The binder covers a mixed surface of the target, the ParB-like nuclease domain-containing protein from Thermoactinomyces sp. DSM 45892: an oily strip of strand residues, flanked by charged side chains and ending in the last few residues of the chain. Every effect on binding described here was computed, by scoring interfaces in a structure prediction model; none was measured, and whether any of these designs really binds is unknown.

Target sequence: MSTKSVVMIELDRIQIPYELAESKPREEKLERIRQHIQKSGELDEYIVVHQESLTLVDGYIRYLVARELGFTFVPVRWGNLREFGLYR
Starting binder, a minibinder of 89 residues: MSKKELLKKRKKIKKMLKNVETQEDLDNIDFELEDIIENYKGFSKKTVDSLYLSLITGMQAVEIMDDEDGQKEYLKIYKRVFKEIFNLQ

The two are predicted to dock like this:
């Protein structure tokens, strides 16, 4: 059974952890995503968020571009933290 | 994992952090940290989630930055999580 579902969440509710907030994403990655979203009017993929804390787990570049372009709501998938670790 | 086992891992990981030469060394540190986070009996679910979030989001931050300093940046994240774990003791 698939547990993947996409929900629209207010961008302002998503919590950004310190390490991501202090990161310096490559401009090439930002520009690629920006051009796609400006052309299509929507994000190309969902943002992965930890449901209990509303903390962003994956998709920070999409988050930044969405914020830059004035999106209010973004597509979100709830993520299992263990899917991103090496232990499992 | 008991408190005694945790302190043994502290010594092991401390040595590993001093001797990083390859990506495999970094991956082994990550594995040891995740093992502690998952299996130490003294952590609440909230603590486990908080530590895992710190580790995972730190690793993602390294992935989106310049590759030239990537291994150095992973080491910074692992040192931070190591300190978080053992400052709770």
């Amino acid at each position: 059974m698939s547990t993947k579902s996409v929900v629209m969440i207010e961008l302002d509710r998503i919590q950004i952890p310190y390490e991501l907030a202090e990161s310096k994403p490559r401009e090439e990655k930002l520009e690629r995503i920006r051009q796609h979203i400006q052309k299509s009017g929507e994000l190309d993929e969902y943002i992965v968020v930890h449901q209990e804390s509303l903390t962003l787990v994956d998709g920070y570049i999409r988050y930044l571009v969405a914020r830059e372009l004035g999106f209010t709501f973004v597509p979100v998938r709830w993520g299992n933290l263990r899917e991103f670790g090496l232990y499992r | 994992m008991s408190k005694k086992e945790l302190l043994k891992k502290r010594k092991k990981i401390k040595k590993m952090l001093k001797n990083v030469e390859t990506q495999e060394d970094l991956d082994n540190i990550d594995f040891e940290l995740e093992d502690i986070i998952e299996n130490y009996k003294g952590f609440s679910k909230k603590t486990v989630d908080s530590l895992y979030l710190s580790l995972i989001t730190g690793m993602q931050a390294v992935e989106i930055m310049d590759d030239e300093d990537g291994q150095k940046e992973y080491l910074k994240i692992y040192k931070r999580v190591f300190k978080e774990i053992f400052n709770l003791q």

Three of the binder's helices meet this surface. Helix 2 lies by the target's C-terminal end, where binder Asp30, Phe31 and Glu34 meet target Gly85, Leu86 and Tyr87. Helix 3 crosses the middle: binder Asp49, Leu53 and Ile56 sit over target His50, Thr55, Leu81 and Phe84, while Thr57, Gln60, Ala61 and Ile64 continue past Pro17 and Leu20 towards Pro25 and Tyr60. From helix 4, binder Arg80 reaches target Glu19. In each trial, one or more replacements are made in the best design so far, called the baseline. A variant that ranks better becomes the next baseline.

Q: Trial 1. Would the Asp30Glu + Thr57Ile + Ile64Asp variant outcompete the baseline for the target?

A: No, plausibly it would lose, and by a wide margin; the starting design stays the baseline. In that design Asp30 touches target Leu86, Thr57 touches Pro17 and Leu20, and Ile64 rests on Ser23, Pro25 and Tyr60 while its backbone bonds with that of Arg26. The model settles on no reliable placement for the variant, so there are no new contacts to read. A charged Asp64 probably suits the nonpolar neighbours of Ile64 poorly, but the three replacements came together and the blame can't be divided.

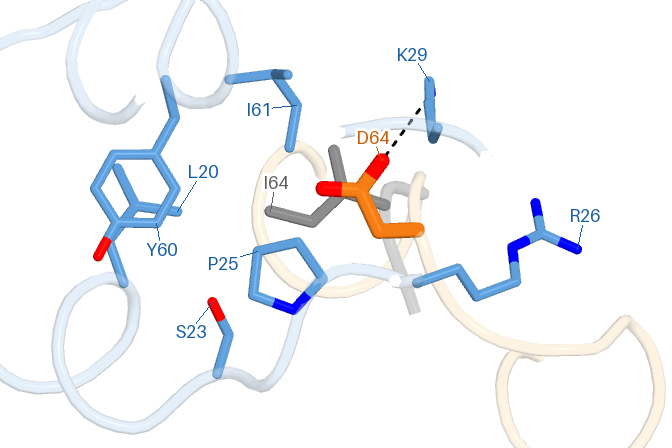
Close-up of Ile64Asp, with the old side chain in gray, the new one in orange and target residues, including Pro25, Tyr60 and Ile61, in blue. Dashes in these pictures mark polar contacts in a single prediction; only those that persist from model to model count as bonds in the text.

Q: Trial 2. For binding to the target, is the Glu34Lys + Leu51Ala + Asn87Lys variant an upgrade or a downgrade?

A: Neither; it is predicted to be a sideways move, and the baseline stays. Glu34, on helix 2, touches target Gly85 and Tyr87, and its side chain hydrogen-bonds to the backbone of Leu86 and Tyr87. Lys34 bonds instead to the backbone of Gly85 and lies against Leu86. Positions 51 and 87 have no steady target contact before or after. Elsewhere, Asp30, Phe31 and Asp49 each lose a contact, while Tyr52 and Ile56 gain some. The even result probably reflects one set of polar and nonpolar contacts being traded for another.

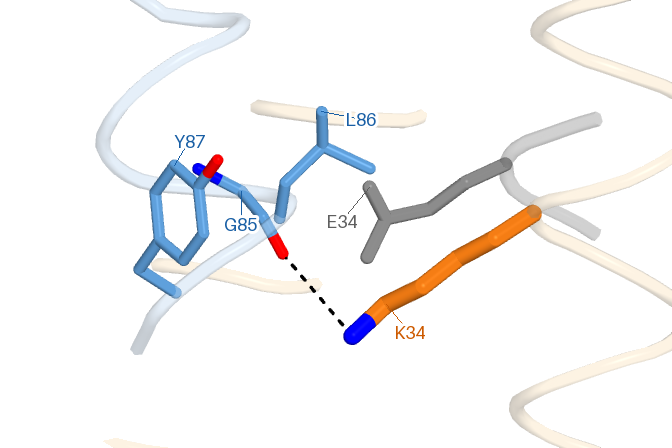
Close-up of Glu34Lys beside target residues Gly85, Leu86 and Tyr87.

Q: Trial 3. Would you expect Asp30Tyr + Asp49Ser + Ile64Val to destabilise the binder–target complex?

A: Yes, the complex is likely destabilised, so the baseline is kept. Tyr30 does gain ground on helix 2, touching target Gly85 and Leu86 and bonding to the backbone of Leu86, although Glu34 gives up its own bond there. On helix 3, Asp49 had touched His50 and Leu81; Ser49 only grazes Leu81. Val64 touches Pro25 and Ile61 but loses Ser23, Tyr60 and the backbone bond with Arg26. Ser and Val are smaller than the residues they replace, which may explain the thinner contact, though no single replacement can be held responsible.

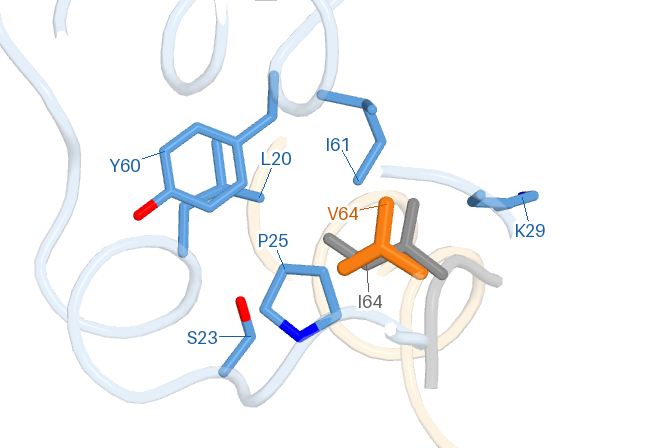
Close-up of Ile64Val near target residues Ser23, Pro25, Tyr60 and Ile61.

Q: Trial 4. Compare the Lys45Tyr variant with the baseline: which binds the target more tightly?

A: The baseline does, by prediction, and it remains in place. Lys45, on helix 3, forms a salt bridge with target Glu52. Tyr45 lies against target Arg82 instead. Gln60 gains a bond to the backbone of Tyr60, but on helix 2 Asp30 loses Leu86, Phe31 loses Tyr87 and Glu34 loses its bond to the backbone of Leu86. This replacement stands alone, so the loss belongs to it. The likely reason is charge: Tyr has none with which to answer Glu52.

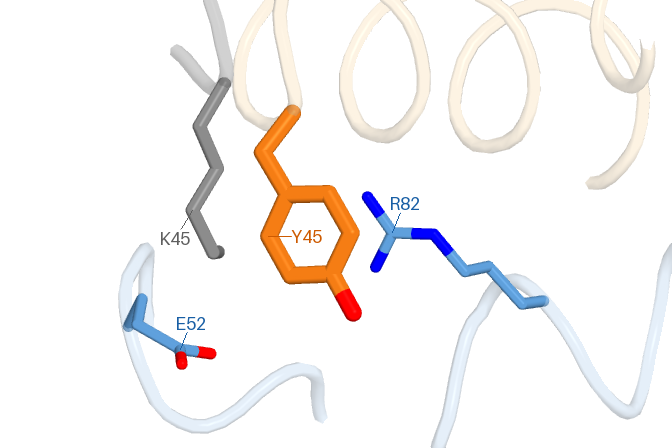
Close-up of Lys45Tyr with target residues Glu52 and Arg82.

Q: Trial 5. Would Ile64Glu be considered an affinity-maturing change?

A: No, it is predicted to erode affinity, and the baseline does not change. Ile64 sits near the end of helix 3, against target Ser23, Pro25 and Tyr60, with a backbone-to-backbone bond to Arg26. With Glu64 the model finds no placement it trusts, so the new contacts can't be described. Here position 64 is tested by itself. A negative charge probably fares badly where a nonpolar side chain had met Pro25 and Tyr60.

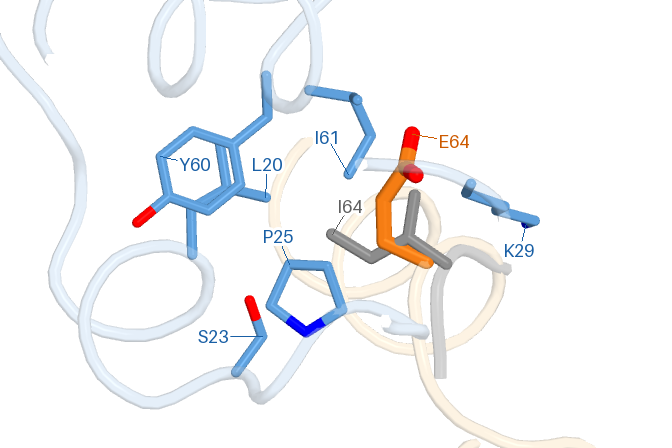
Close-up of Ile64Glu near target residues Ser23, Pro25, Tyr60 and Ile61.

Q: Trial 6. Would the Gly58Glu variant outcompete the baseline for the target?

A: No, plausibly it would lose, and the baseline holds. Gly58, on helix 3, has no side chain and only brushes target Glu19. Glu58 presses against Glu19, bringing two negative charges together, and binder Arg80 loses its salt bridge with that same residue. Small gains elsewhere, Glu34 on Leu86 and Gln60 bonding to the backbone of Tyr60, don't make up for it in the prediction. Repulsion between like charges is the probable cause.

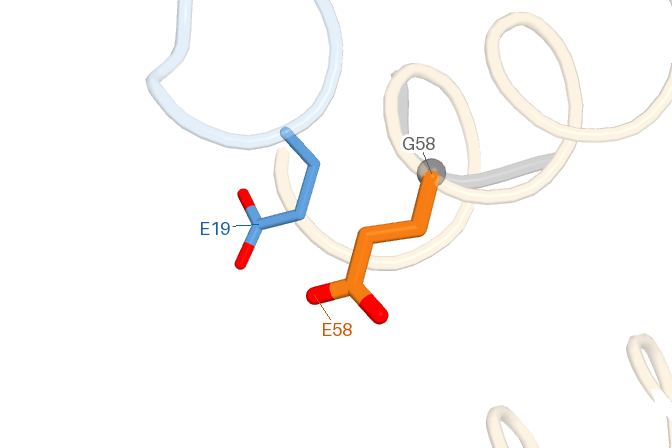
Close-up of Gly58Glu beside target residue Glu19.

Q: Trial 7. For binding to the target, is the Asp49Ala + Leu53Phe + Asp66Ser variant an upgrade or a downgrade?

A: A downgrade, and a large one by prediction; the starting design is still the baseline. Asp49 touches target His50 and Leu81, Leu53 sits in the middle of helix 3 against His50, Thr55 and Leu81, and Asp66, in the loop after that helix, skims Arg26. The variant has no dependable modelled placement, so its contacts are unknown. Phe is bulkier than Leu and may not fit the space at position 53, but the trial doesn't separate that from the other two replacements.

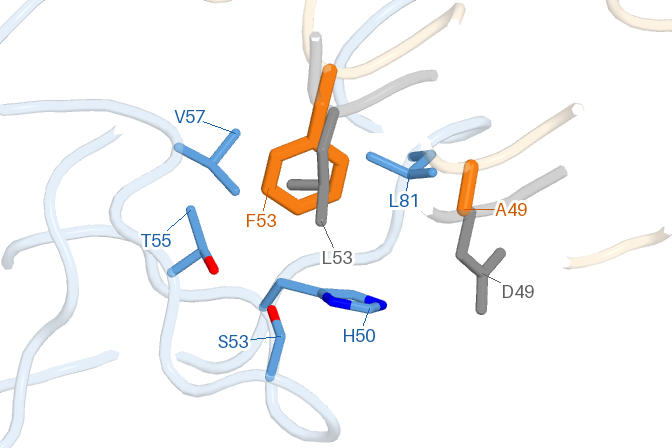
Close-up of Leu53Phe and Asp49Ala with target residues His50, Thr55 and Leu81.

Q: Trial 8. Would you expect Gly58Leu + Ile64Lys + Met65Arg to destabilise the binder–target complex?

A: Yes, the complex is likely destabilised, and severely; the baseline stands. Before the change, Gly58 skims target Glu19, Ile64 covers Ser23, Pro25 and Tyr60, and Met65, in the loop, touches Ser23. Afterwards the model offers no placement worth interpreting. Lys64 puts a charge where a nonpolar side chain had been, a plausible part of the trouble, but Leu58 and Arg65 arrive with it and may contribute too.

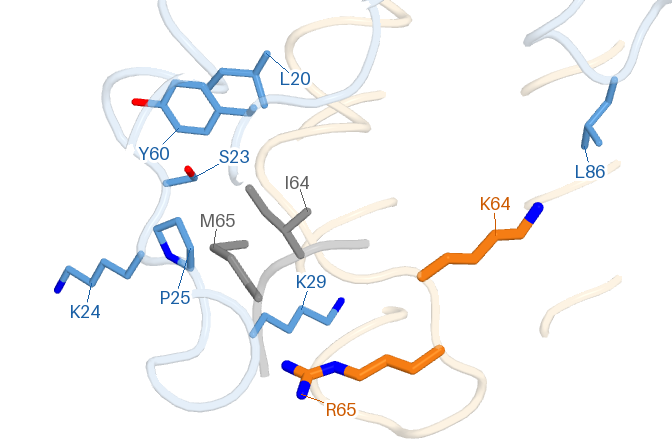
Close-up of Ile64Lys and Met65Arg, the variant laid onto the earlier design's pose, with target residues including Ser23, Lys24, Pro25 and Tyr60.

Q: Trial 9. Compare the Glu34Gln + Ala61Val + Arg80Lys variant with the baseline: which binds the target more tightly?

A: The variant, by prediction, and it becomes the new baseline. Gln34 rests on target Leu86 but gives up Glu34's contacts with Gly85 and Tyr87 and its backbone bonds. Val61 stays on Leu20 and leaves Glu19. Lys80 keeps the salt bridge with Glu19, though not Arg80's contact with Tyr18. Ile56 and Gln60 both gain Val57, while Asp30 loses Leu86, Asp49 loses His50, and Glu63 comes near the like-charged Asp58. This tally doesn't explain the gain, nor does the trial show which replacement brings it.

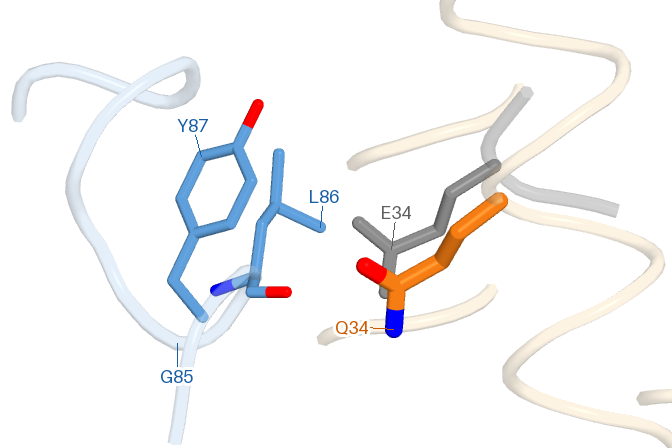
Close-up of Glu34Gln beside target residues Gly85, Leu86 and Tyr87.

Q: Trial 10. Would Asp49Ser + Ile56Trp + Lys80Arg be considered an affinity-maturing change?

A: No, it is predicted to erode affinity, so the design from trial 9 remains the baseline. There, Asp49 touches target Leu81 and forms a salt bridge with Arg82; Ser49 only skims His50 and Leu81. Trp56 keeps Ile56's contacts with Val57 and Phe84 but loses Leu81. Arg80 holds the same salt bridge with Glu19 that Lys80 did. Gln60 leaves Val57 for Asp58 and the backbone of Tyr60. Uncharged Ser can't pair with Arg82, which may account for part of the loss; Trp56 may account for some as well.

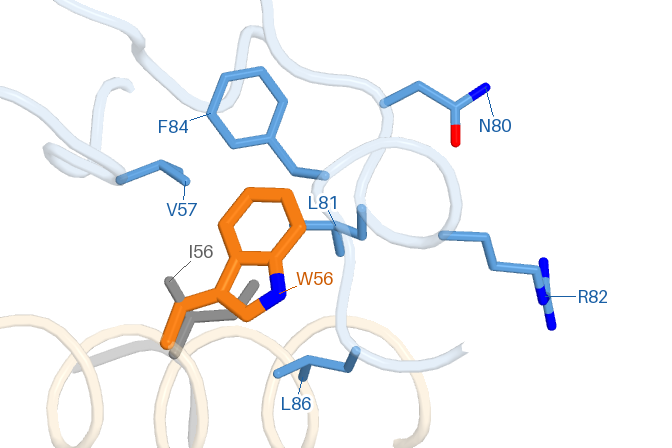
Close-up of Ile56Trp with target residues Val57, Leu81 and Phe84.

Q: Trial 11. Would the Asp49Asn + Met65Phe + Ile77Leu variant outcompete the baseline for the target?

A: No, plausibly it would lose heavily, and the baseline is unchanged. Asn49 still touches target Leu81 but no longer has the salt bridge with Arg82. Phe65 loses Met65's hold on Ser23 and Lys24, and Leu77, on helix 4, loses Ile77's contact with Glu19. Leu53 also leaves His50, and Ile64 loses its backbone bond with Arg26. Asn lacks Asp's charge, which probably explains the missing salt bridge, but the size of the fall can't be pinned on one position.

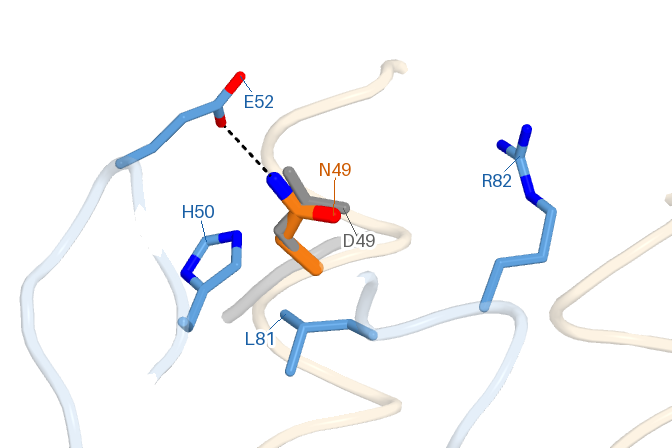
Close-up of Asp49Asn with target residues His50, Glu52, Leu81 and Arg82.

Q: Trial 12. For binding to the target, is the Tyr74Arg variant an upgrade or a downgrade?

A: An upgrade, according to the prediction, and it is carried forward as the new baseline. Tyr74, on helix 4, has no steady contact with the target, and Arg74 merely skims Leu86. Asp49 regains His50, while Gln34 loses Leu86. As the only replacement, Tyr74Arg earns the credit, but these slight shifts don't explain why it helps.

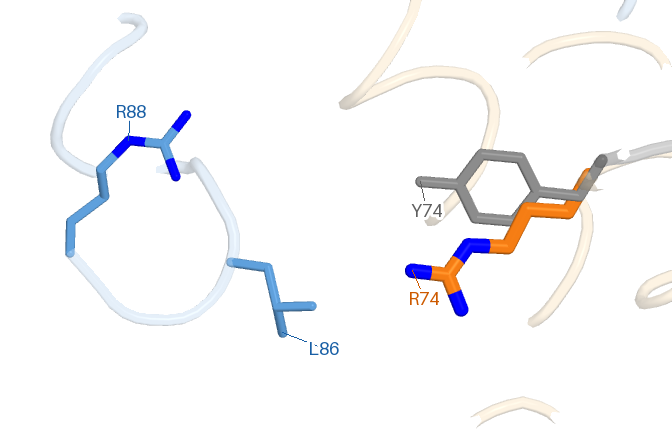
Close-up of Tyr74Arg with target residues Leu86 and Arg88.

Q: Trial 13. Would you expect Asp30Tyr + Phe31Val + Met65His to destabilise the binder–target complex?

A: Yes, the complex is likely destabilised, and the design carrying Arg74 stays the baseline. Tyr30 again touches target Gly85 and Leu86 and bonds to the backbone of Leu86. Next to it, Phe31 had lain against Tyr87, whereas Val31 only grazes Leu86. His65 keeps Met65's contact with Ser23. Val61 gains Glu19 and Ile56 loses Val57. Val is smaller than Phe and has no aromatic ring, a probable reason for losing Tyr87, though the result belongs to all three replacements.

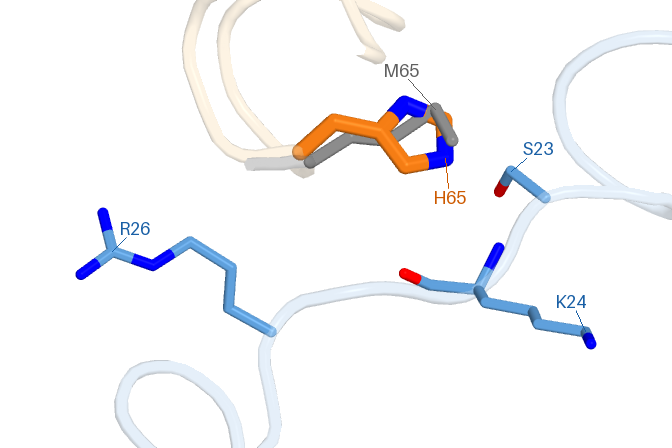
Close-up of Met65His with target residues Ser23, Lys24 and Arg26.

Q: Trial 14. Compare the Thr57Glu + Gln60Asn + Ile64Arg variant with the baseline: which binds the target more tightly?

A: The baseline does, by a wide predicted margin, and it is retained. In it, Thr57 touches target Pro17; Gln60 touches Leu20 and Val57, with side-chain bonds to the backbone of Leu56 and Val57; and Ile64 covers Pro25, Tyr60 and Ile61. The variant gets no trustworthy placement. Asn is shorter than Gln, and Glu57 and Arg64 both bring charge to spots that had none. The last of these fits the poor showing of other charged residues at 64, but the shares remain unknown.

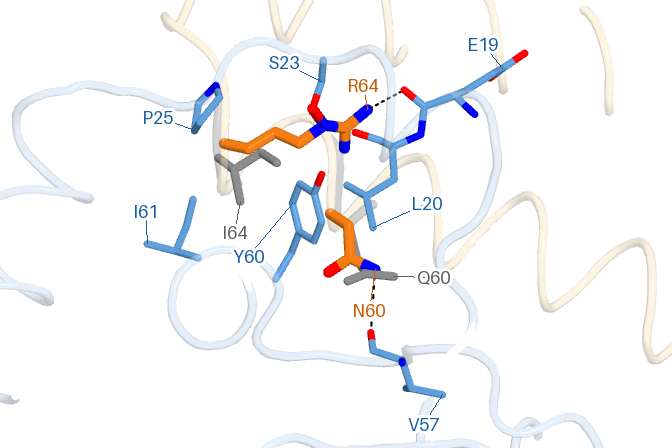
Close-up of Ile64Arg and Gln60Asn with target residues including Leu20, Pro25, Val57, Tyr60 and Ile61.

Q: Trial 15. Would Asp30Met + Asp49Ile + Ile56Leu be considered an affinity-maturing change?

A: No, it is predicted to erode affinity, and the baseline carries on. Met30 keeps Asp30's contact with target Leu86. Ile49 keeps His50 but loses Leu81. Leu56 holds all of Ile56's contacts, Val57, Leu81 and Phe84, and adds Leu86, which Gln34 and Tyr52 reach as well. On contacts alone the variant looks no poorer, so they don't explain its lower rank.

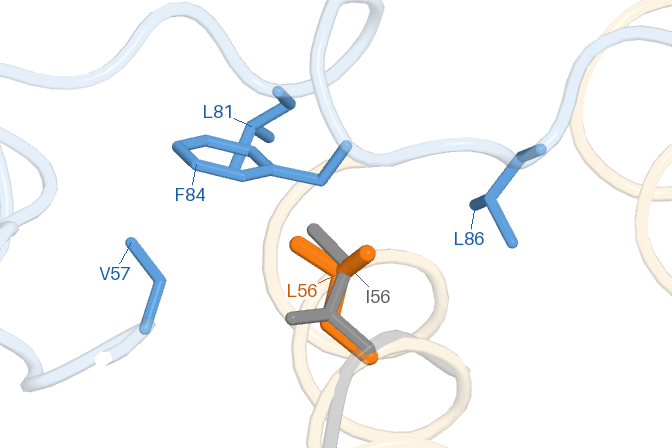
Close-up of Ile56Leu with target residues Val57, Leu81, Phe84 and Leu86.

Q: Trial 16. Would the Phe31Lys + Val61Ala + Asp66Ser variant outcompete the baseline for the target?

A: No, plausibly it would lose by a large margin, leaving the baseline as it was. Phe31 had touched target Tyr87; Lys31 finds no steady partner. Ala61 only skims Glu19, Leu20 and Ser23, where Val61 had rested firmly on Leu20. Ser66 makes a weaker contact with Arg26 than Asp66 did. Gln60 swaps Val57 and the backbone of Leu56 for Asp58 and the backbones of Gly59 and Tyr60. Ala's smaller side chain probably weakens the hold on Leu20, but it is one of three changes.

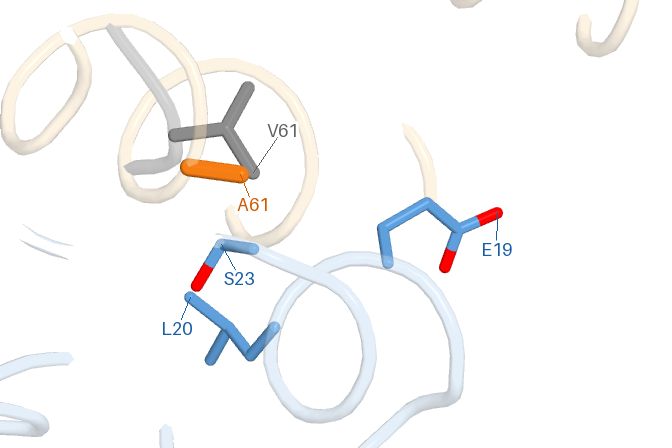
Close-up of Val61Ala with target residues Glu19, Leu20 and Ser23.

Q: Trial 17. For binding to the target, is the Asp30Ser + Leu53Ile + Met65Gln variant an upgrade or a downgrade?

A: An upgrade, by prediction, and it takes over as the baseline. Ser30 only grazes target Leu86. Ile53 keeps all of Leu53's contacts: His50, Thr55 and Leu81. Gln65 touches Ser23 and Lys24, and its side chain hydrogen-bonds to the backbone of Lys24. Asn28 now bonds to Arg88, and Gln34 and Tyr52 reach Gly85, while Gln60 loses its bond to the backbone of Leu56 and Glu63 its backbone bond to Lys29. Gln's polar side chain can form a bond that Met's can't, a likely help, though the three replacements are not separated.

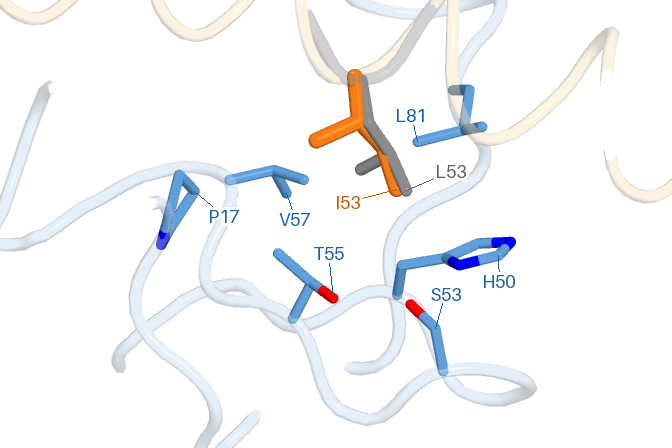
Close-up of Leu53Ile with target residues including His50, Thr55, Val57 and Leu81.

The design from trial 17 is the overall best, predicted to bind far better than the start. It carries Asp30Ser, Glu34Gln, Leu53Ile, Ala61Val, Met65Gln, Tyr74Arg and Arg80Lys.

Final binder sequence: MSKKELLKKRKKIKKMLKNVETQEDLDNISFELQDIIENYKGFSKKTVDSLYISLITGMQVVEIQDDEDGQKERLKIYKKVFKEIFNLQ

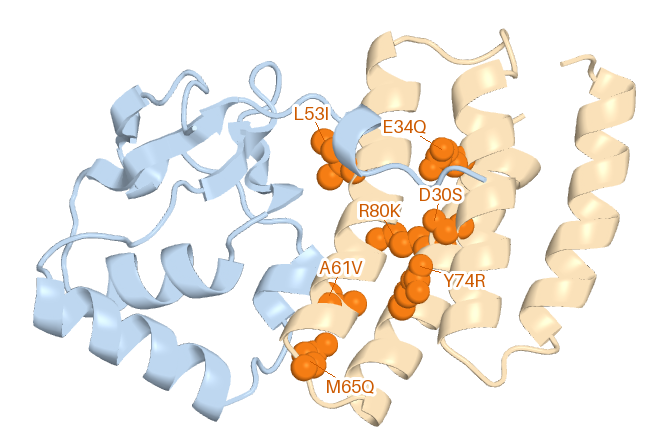
The whole final complex, target in pale blue and binder in pale orange, with the side chains that differ from the start shown as orange spheres.

Q: What does this target want from a binder?

A: The predictions favor a nonpolar ridge along helix 3. Position 64 gives the clearest lesson: keep Ile against target Pro25 and Tyr60. Glu fails there alone, and Asp, Lys, Arg and even the smaller Val appear only in losing combinations. Position 53 accepts Leu or Ile over His50, Thr55 and Leu81, while Phe appears only in a failed group. Ile is the safe choice at 56, and Val at 61 suits Leu20.

Polar and charged positions frame that ridge. Asp49 is best left alone, since Ser, Ala, Asn and Ile all sit in losing groups, though none was tested singly. Lys or Arg at 80 can pair with Glu19, and Gly58 should not become Glu beside that same residue. Lys45 is worth keeping over Tyr, although its salt bridge with Glu52 is not among the final design's listed contacts. Gln60 and Gln65 offer side-chain bonds to the target's backbone.

By the target's C-terminal end, Phe31 looks worth keeping and Gln34 works well in the best design. Larger side chains at 30 appear only in losing groups, while Ser appears in a winning one. Arg74 helps by itself, for reasons the contacts leave open. Above all, avoid putting charge at position 64 or a negative charge next to Glu19.